# An antibody Fv against a thioesterase-like protein

The target was a fluoroacetyl-CoA-specific thioesterase-like domain-containing protein from Vagococcus.

Target sequence (residues cited without a prefix): MYEKEFLVMDTMTAKVMGSGDLPVLATPSLIAAVEETCRDFMKQRLSQEQTSVGVSISCQHLHPTGIGQSFVVKIIEKKFEKRKSEYIFEVADKRTKIAEGTHIRVIVNRQRFMKNLEN

Starting Fv (heavy chain H: and light chain L:, each numbered sequentially): VH: EVQLVESGGGVVQPGRSLRLSCAASGFTFSDRIMHWVRQAPGKGPEWVAVIGHDNNNKHSADSVKGRFTISRDNSFNTLYLQMNSLGPEDTAVYYCARQSFTFSGSSVRRYLDFWGQGTLVTVSS VL: QSVLTQPPSVSGAPGQRVTISCTGSSSNIGAGEYVHWYQQLPGRAPKLLIFDNNYRPSGVPDRFSGSKSGTSASLAITGLQTEDEAYYYCQSFDVSSGGQVFGGGTKVTVL

Computed backbone of the complex, before any changes:
Amino acid sequence: MYEKEFLVMDTMTAKVMGSGDLPVLATPSLIAAVEETCRDFMKQRLSQEQTSVGVSISCQHLHPTGIGQSFVVKIIEKKFEKRKSEYIFEVADKRTKIAEGTHIRVIVNRQRFMKNLEN
Amino acid sequence: EVQLVESGGGVVQPGRSLRLSCAASGFTFSDRIMHWVRQAPGKGPEWVAVIGHDNNNKHSADSVKGRFTISRDNSFNTLYLQMNSLGPEDTAVYYCARQSFTFSGSSVRRYLDFWGQGTLVTVSS
Amino acid sequence: QSVLTQPPSVSGAPGQRVTISCTGSSSNIGAGEYVHWYQQLPGRAPKLLIFDNNYRPSGVPDRFSGSKSGTSASLAITGLQTEDEAYYYCQSFDVSSGGQVFGGGTKVTVL
Repeated sequence: MYEKEFLVMDTMTAKVMGSGDLPVLATPSLIAAVEETCRDFMKQRLSQEQTSVGVSISCQHLHPTGIGQSFVVKIIEKKFEKRKSEYIFEVADKRTKIAEGTHIRVIVNRQRFMKNLEN
Repeated sequence: EVQLVESGGGVVQPGRSLRLSCAASGFTFSDRIMHWVRQAPGKGPEWVAVIGHDNNNKHSADSVKGRFTISRDNSFNTLYLQMNSLGPEDTAVYYCARQSFTFSGSSVRRYLDFWGQGTLVTVSS
Repeated sequence: QSVLTQPPSVSGAPGQRVTISCTGSSSNIGAGEYVHWYQQLPGRAPKLLIFDNNYRPSGVPDRFSGSKSGTSASLAITGLQTEDEAYYYCQSFDVSSGGQVFGGGTKVTVL
């Protein structure tokens, strides 16, 4: 289990990101925080030549969170096989659980991954 | 042991600038939301600014917006406050403070659990 | 002028009970925002005493207690001791400004 706290500011809102009209935490920004939390957790098992990339995410964004408030991402790694990690996540603010879902990341070699983009 | 040590305070003339530093130790600094709070002599604290995990995620009080900039360097475990266009109303002890959280059911409780010793800024002509 | 209003002082004899009020508005305490309390000894930094209205951090004696109702909060100190002589500040979050707000402080005098 791993947890990380995030501050909501105007650049993370739906209004500023263009994903909605209201000045509340945008779902894409919440998803980015979930990915960052999983990435940070995975760093502990990676060599210098490795990183992880996200391959899927499923998220239900249940409640809004306003600017100046914070939220916490909590992850549990359900499964790790070879190069693939599967996560369950919950996200909460001071009032309630605001999101939940699943995320999958895959370990890759940094140089090989970037080289394949060039070809 | 958690420690927060502020520095960079001093006496400056109105209109000048100062940069405050806060050295953190005893915890994972990069994982914590951090604040600057100031306290004018004989008065209660006044919140100044908050920063998330990086320098792109910050918010300041209206009284200092446009003049003060909070920032952090996670590789040196240091929080900063750049203070420009200082006036007499900015005279205060400046504290850095750490935000903490605990789960309570499906919600999260938040509070400022640790404050540094403070550094005095005096703006006088 | 502080956003949250506290009396400037209260006093009591050792062993007595004192209370400190903290009055906010519809944009902070009245919006359901939590209240936190800090103790500040002379020449020292503030120290968290009560969080989320009525919870004590580890190491804070149970003679300190907090409550909240409507737009106001209260800190109670029972069994007053000489080391309780200090300034006490309340703090909340203001939804209209998006920032934290504090009271002006209350000096507790013992004897």

All structures and effects on binding described here came from calculation, not experiment.

## CDR-H3 and neighboring loops

The first mutant put arginine in place of H:Phe101, whose ring lay against the target's Glu3, Glu5 and Val72. Predicted affinity fell sharply, and the starting Fv remained the working design. No reliable binding arrangement emerged. Although the glutamates might seem to invite a positive charge, the site probably depended on a flat, hydrophobic ring covering Val72 and their carbon stems.

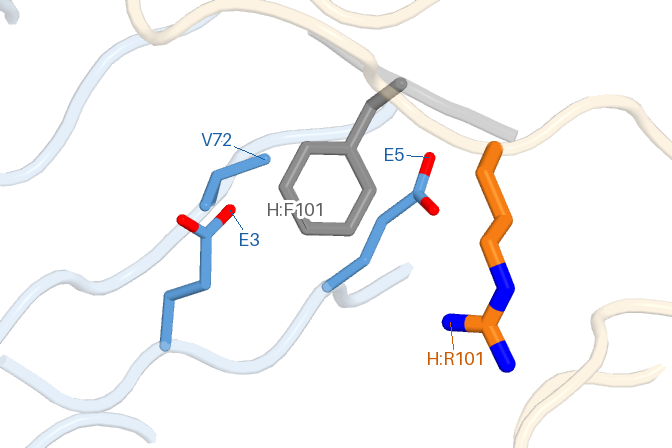
Arginine in place of H:Phe101 near Glu3, Glu5 and Val72, with the old side chain gray, the new one orange and target residues blue. Only one of the repeated predictions is pictured each time, with dashes for its possible hydrogen bonds; the description keeps to bonds found in a majority of the models.

Next came tyrosine in place of H:Val50, which touched Leu7, and leucine in place of H:Ser106, which shared a backbone hydrogen bond with Lys97. The calculation strongly disfavored the pair, and it was dropped. The modelled complex was uncertain; either larger side chain could have crowded its surroundings.

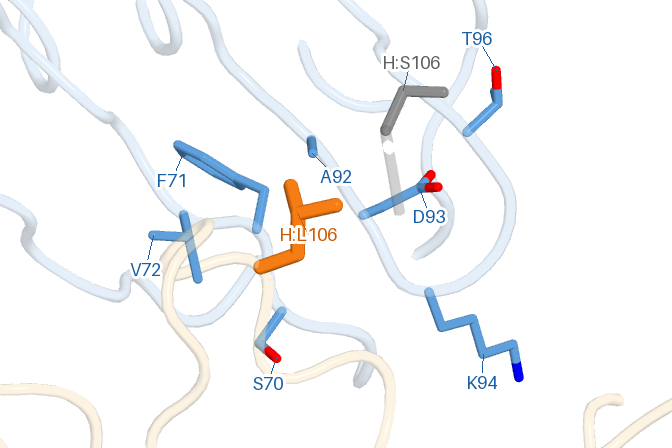
Leucine in place of H:Ser106, overlaid on the earlier complex, with Val72, Ala92, Asp93 and Lys94.

Tyrosine in place of H:Ser106, the backbone partner of Lys97, was then combined with tyrosine in place of L:Phe93, which rested on Gly68 and Gln69. This mutant was a far poorer predicted binder and was set aside. Its position on the target was unclear. Bulk at H:106 may have been unwelcome, but the added light-chain hydroxyl could also have been responsible.

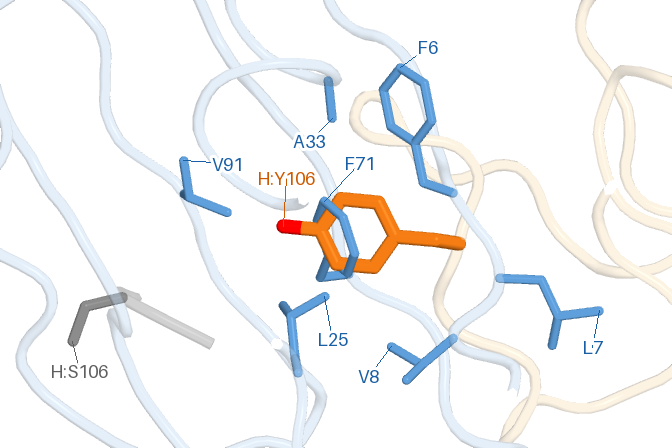
Tyrosine in place of H:Ser106, superimposed on the earlier complex, with Phe6, Leu7, Val8 and Phe71.

## The Arg95 loop and the target's first strand

Valine in place of H:Ser107 changed a residue lying against Arg95. The swap was predicted to be neutral, so serine stayed. Valine reached Thr96 as well as Arg95, while H:Phe103 gained contact with Ala92 and H:Arg110 with Lys94. Additional contacts alone were evidently no guarantee of improvement.

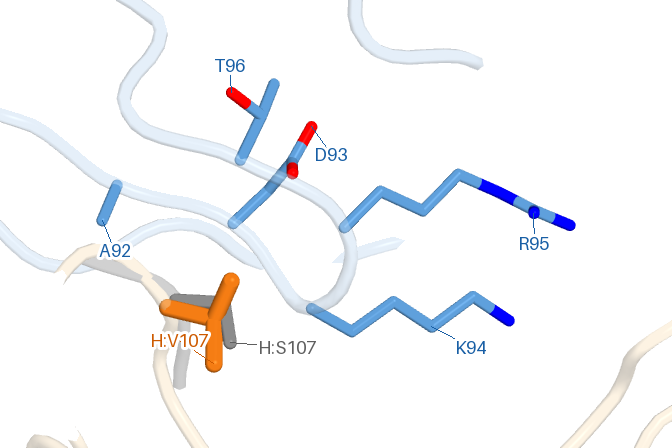
Valine in place of H:Ser107, beside the target segment from Ala92 to Thr96.

Another mutant carried aspartate in place of H:Ser107, next to Arg95, and isoleucine in place of H:Val108, which touched Val72 and Ala92 and made a backbone hydrogen bond with Asp93. Together they were predicted to be highly deleterious, and neither was kept. No dependable structure resulted. Isoleucine may have overfilled a snug site, or aspartate may have been repelled by Asp93 despite the basic residues nearby.

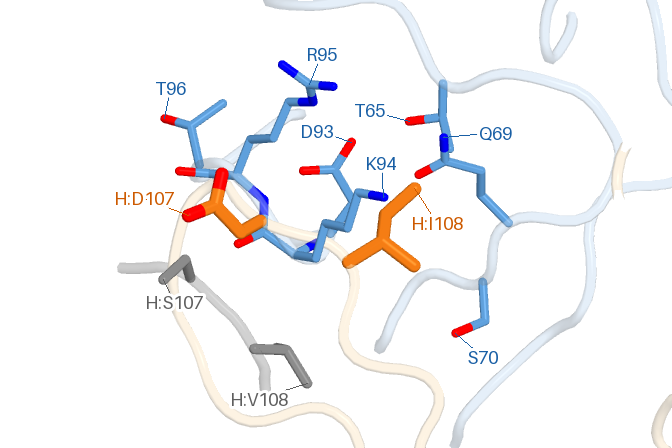
Aspartate in place of H:Ser107 and isoleucine in place of H:Val108, overlaid on the earlier complex, with Asp93, Lys94, Arg95 and Thr96.

Tyrosine in place of H:Asp31, which grazed Tyr2 and Lys4, came with histidine in place of H:Gln99, which hydrogen-bonded to Glu5. Predicted affinity dropped steeply, leaving the working design unchanged. The new contacts could not be established. A rigid histidine might not have reproduced glutamine's bonding geometry, though the bulky tyrosine was also a possible cause.

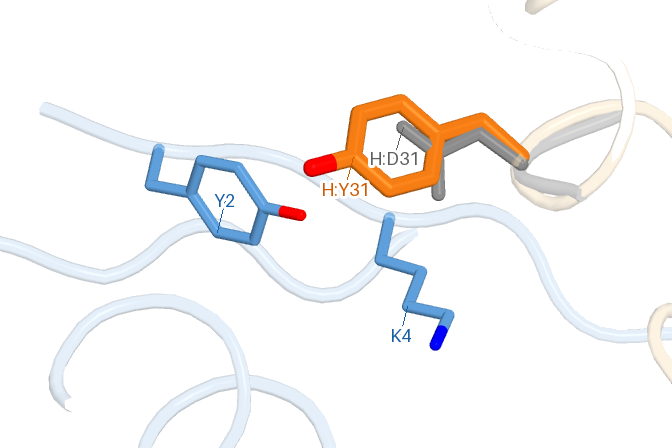
Tyrosine in place of H:Asp31, superimposed on the earlier complex, with Tyr2 and Lys4.

The next swap was arginine in place of H:Ser107, the neighbor of Arg95. The calculation strongly favored it, and this mutant became the working design. Arginine hydrogen-bonded to the backbone of Lys94 and lay along Lys94, Arg95 and Thr96. Its length and hydrogen-bond donors, which valine and aspartate lacked, probably explained the gain. Even a positively charged loop can offer backbone oxygens and nonpolar stems to another positive side chain.

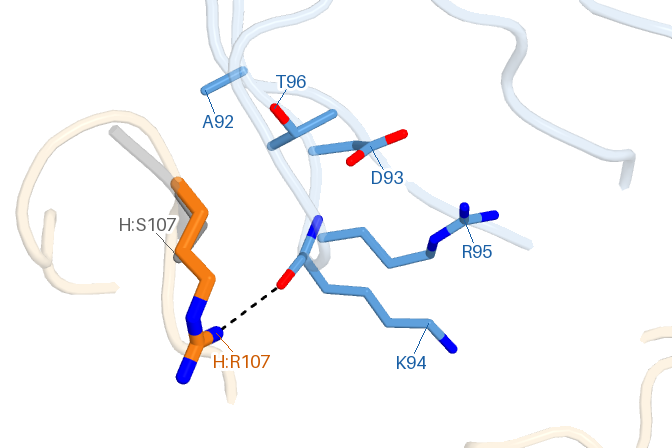
Arginine in place of H:Ser107, with Lys94, Arg95 and Thr96.

## Around the target's Glu5 and Lys94

With H:Arg107 retained, glutamate went in place of H:Gln99, now hydrogen-bonded to Glu5 and Ser70, and phenylalanine in place of L:Glu33, which formed a salt bridge with Lys94. The result, a much poorer predicted binder, was discarded. No trustworthy complex was obtained, but both swaps looked electrostatically costly: one set a negative charge near Glu5, and the other removed the counter-charge to Lys94.

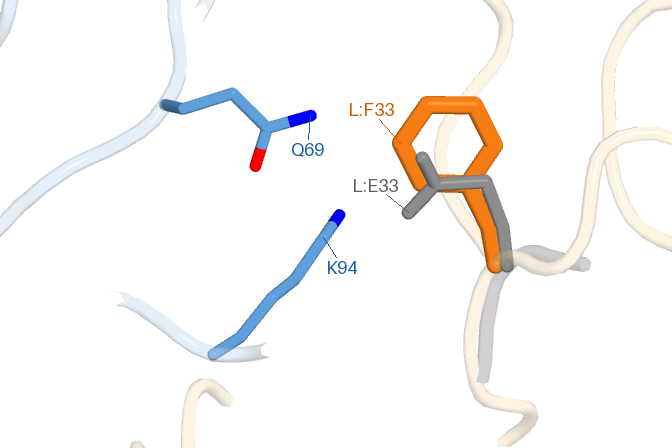
Phenylalanine in place of L:Glu33, overlaid on the earlier complex, with Gln69 and Lys94.

Glycine was then tried in place of H:Arg110, which hydrogen-bonded to Ser70. Predicted affinity fell, and the swap was not adopted. Glycine made no consistent contact with the target. Removing the side chain probably left empty space and may have loosened the loop.

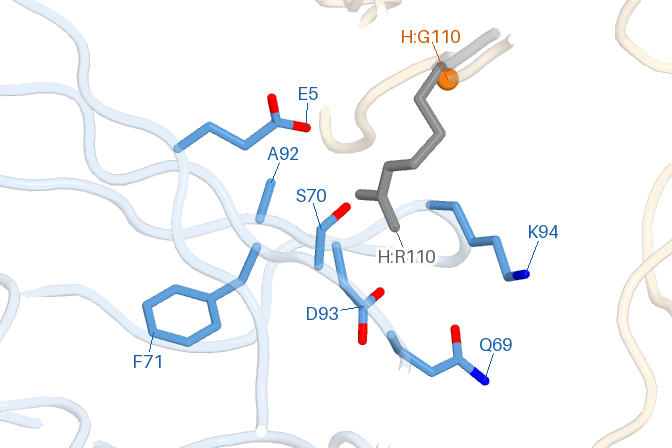
Glycine in place of H:Arg110, with Ser70, Asp93 and Lys94.

Leucine in place of H:Phe101, which covered Glu3, Glu5 and Val72, was paired with alanine in place of L:Tyr34, which leaned on Lys94. This combination was heavily disfavored by the calculation and went no further. Its binding geometry was unresolved. Lost aromatic surface was a plausible cause, although the two swaps' effects could not be separated.

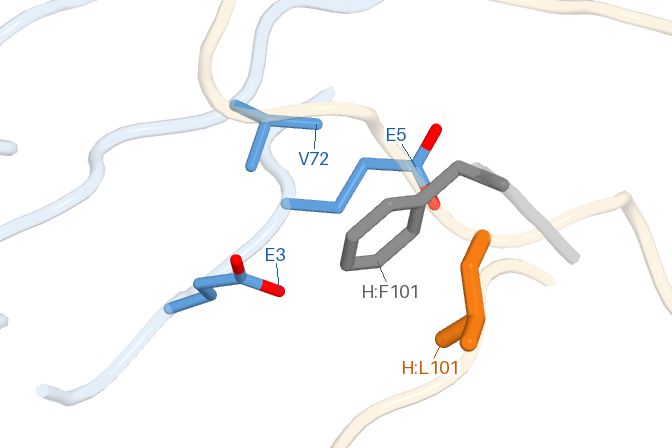
Leucine in place of H:Phe101, superimposed on the earlier complex, with Glu3, Glu5 and Val72.

Lysine in place of H:Ile33 altered a side chain seated on Glu5, Phe6 and Leu7. It was predicted to be severely deleterious, so isoleucine remained. The Fv could not be placed with confidence. Burying a charge against this partly hydrophobic strand likely cost more than any attraction to Glu5 could repay.

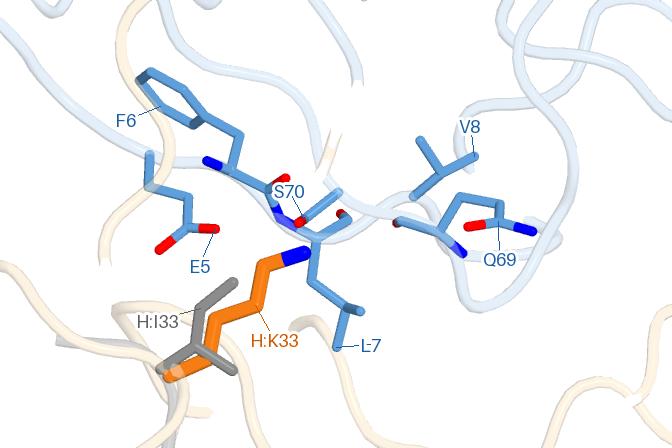
Lysine in place of H:Ile33, overlaid on the earlier complex, with Glu5, Phe6 and Leu7.

## The target segment from Ile67 to Lys74

Glycine in place of H:Asp54, which had no persistent target contact, accompanied tyrosine in place of L:Gly98, which brushed Ile67 and Gly68. Predicted affinity rose, and both swaps entered the working design. The tyrosine settled against Ile67, while H:Gly54 still lacked a steady partner. Covering the hydrophobic isoleucine was the more visible explanation, but removing a charge or freeing the CDR-H2 backbone could also have contributed.

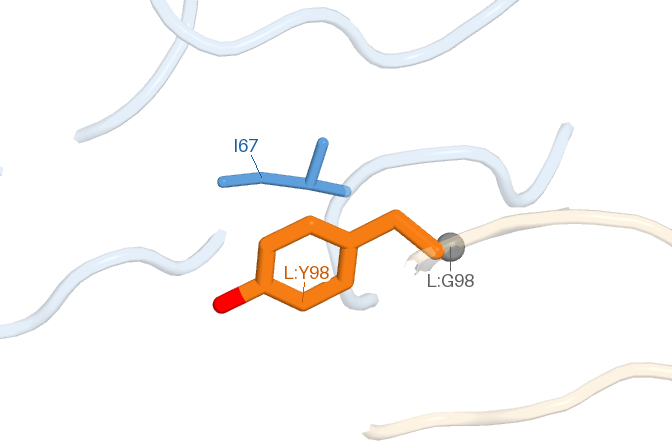
Tyrosine in place of L:Gly98, beside Ile67.

Leucine followed in place of H:Arg110, which by then hydrogen-bonded to the side chain and backbone of Ser70 and pressed against Ser70 and Lys94. This mutant was a better predicted binder and became the working design. Leucine touched both residues without those bonds. Elsewhere, H:Ile33 gained a backbone hydrogen bond to Glu5 and contact with Phe6, H:Val108 packed against Asp93, and H:Gln99 lost its bond to Glu5. Taken with the glycine result, this suggested that filling the space mattered more than arginine's bonds; removing a positive charge near Lys94 may also have helped.

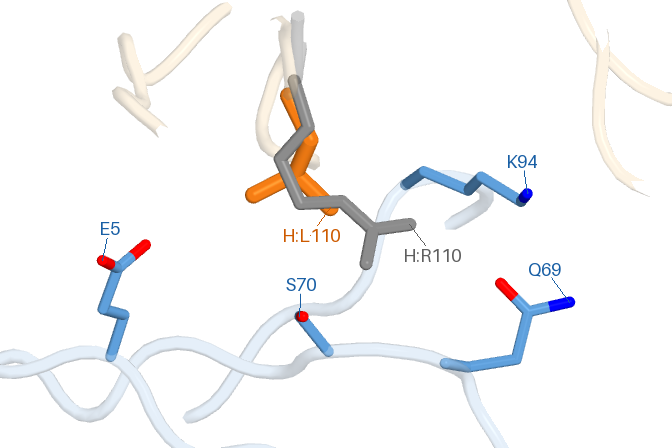
Leucine in place of H:Arg110, with Glu5, Gln69, Ser70 and Lys94.

Glutamine in place of H:Asp31, then in slight contact with Tyr2 and Glu5, was combined with aspartate in place of H:Phe103, which lay across Glu3, Val72 and Lys74. Predicted affinity fell far below that of the working design, and both swaps were rejected. The model gave no convincing arrangement. Trading a ring over Val72 for a negative charge near Glu3 seemed the likelier cause, though it was not tested alone.

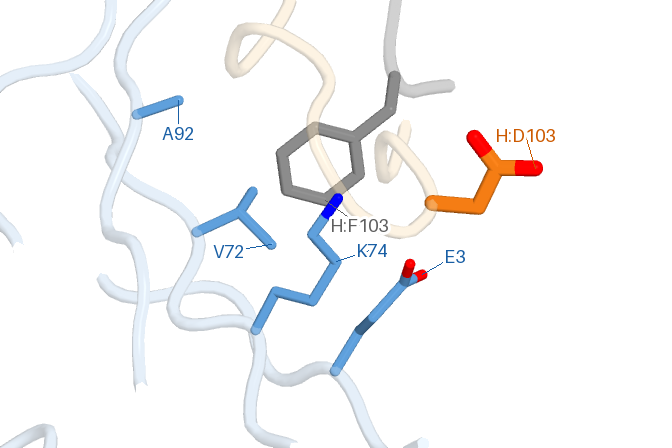
Aspartate in place of H:Phe103, superimposed on the earlier complex, with Glu3, Val72, Lys74 and Ala92.

## The whole interface

The best design carried H:Gly54, H:Arg107, H:Leu110 and L:Tyr98. It was a far better predicted binder than the starting Fv, with a confidently modelled interface.

Final sequence: VH: EVQLVESGGGVVQPGRSLRLSCAASGFTFSDRIMHWVRQAPGKGPEWVAVIGHGNNNKHSADSVKGRFTISRDNSFNTLYLQMNSLGPEDTAVYYCARQSFTFSGSRVRLYLDFWGQGTLVTVSS VL: QSVLTQPPSVSGAPGQRVTISCTGSSSNIGAGEYVHWYQQLPGRAPKLLIFDNNYRPSGVPDRFSGSKSGTSASLAITGLQTEDEAYYYCQSFDVSSYGQVFGGGTKVTVL

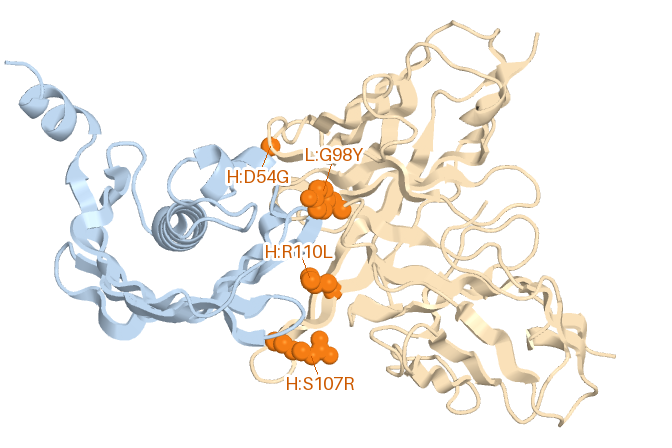
The final complex, with the target pale blue, the binder pale orange and side chains that differ from the start as orange spheres.

The predictions favored hydrophobic cover for the target's strands, even where their side chains were charged. H:Ile33 and H:Val50 sat by Leu7, H:Phe101 and H:Phe103 lay over Glu3 and Val72, and H:Val108 fitted against Val72 and Ala92. The favored designs also preserved backbone bonds from H:Ser106 and H:Val108, an acidic L:Glu33 facing Lys94, and rings at L:Tyr34 and L:Phe93, although none of these features was tested alone.

The clearest computed preferences were for a long hydrogen-bond donor at H:107, reaching the backbone of Lys94, and a medium-sized nonpolar side chain at H:110, against Ser70 and Lys94. A ring at L:98 over Ile67 was favored together with glycine at H:54. The calculation argued against positive charges at H:33 or H:101 and against stripping the side chain from H:110. More tentatively, because the evidence came from paired swaps, it discouraged extra bulk at H:50, H:106 or H:108 and acidic residues at H:99, H:103 or H:107.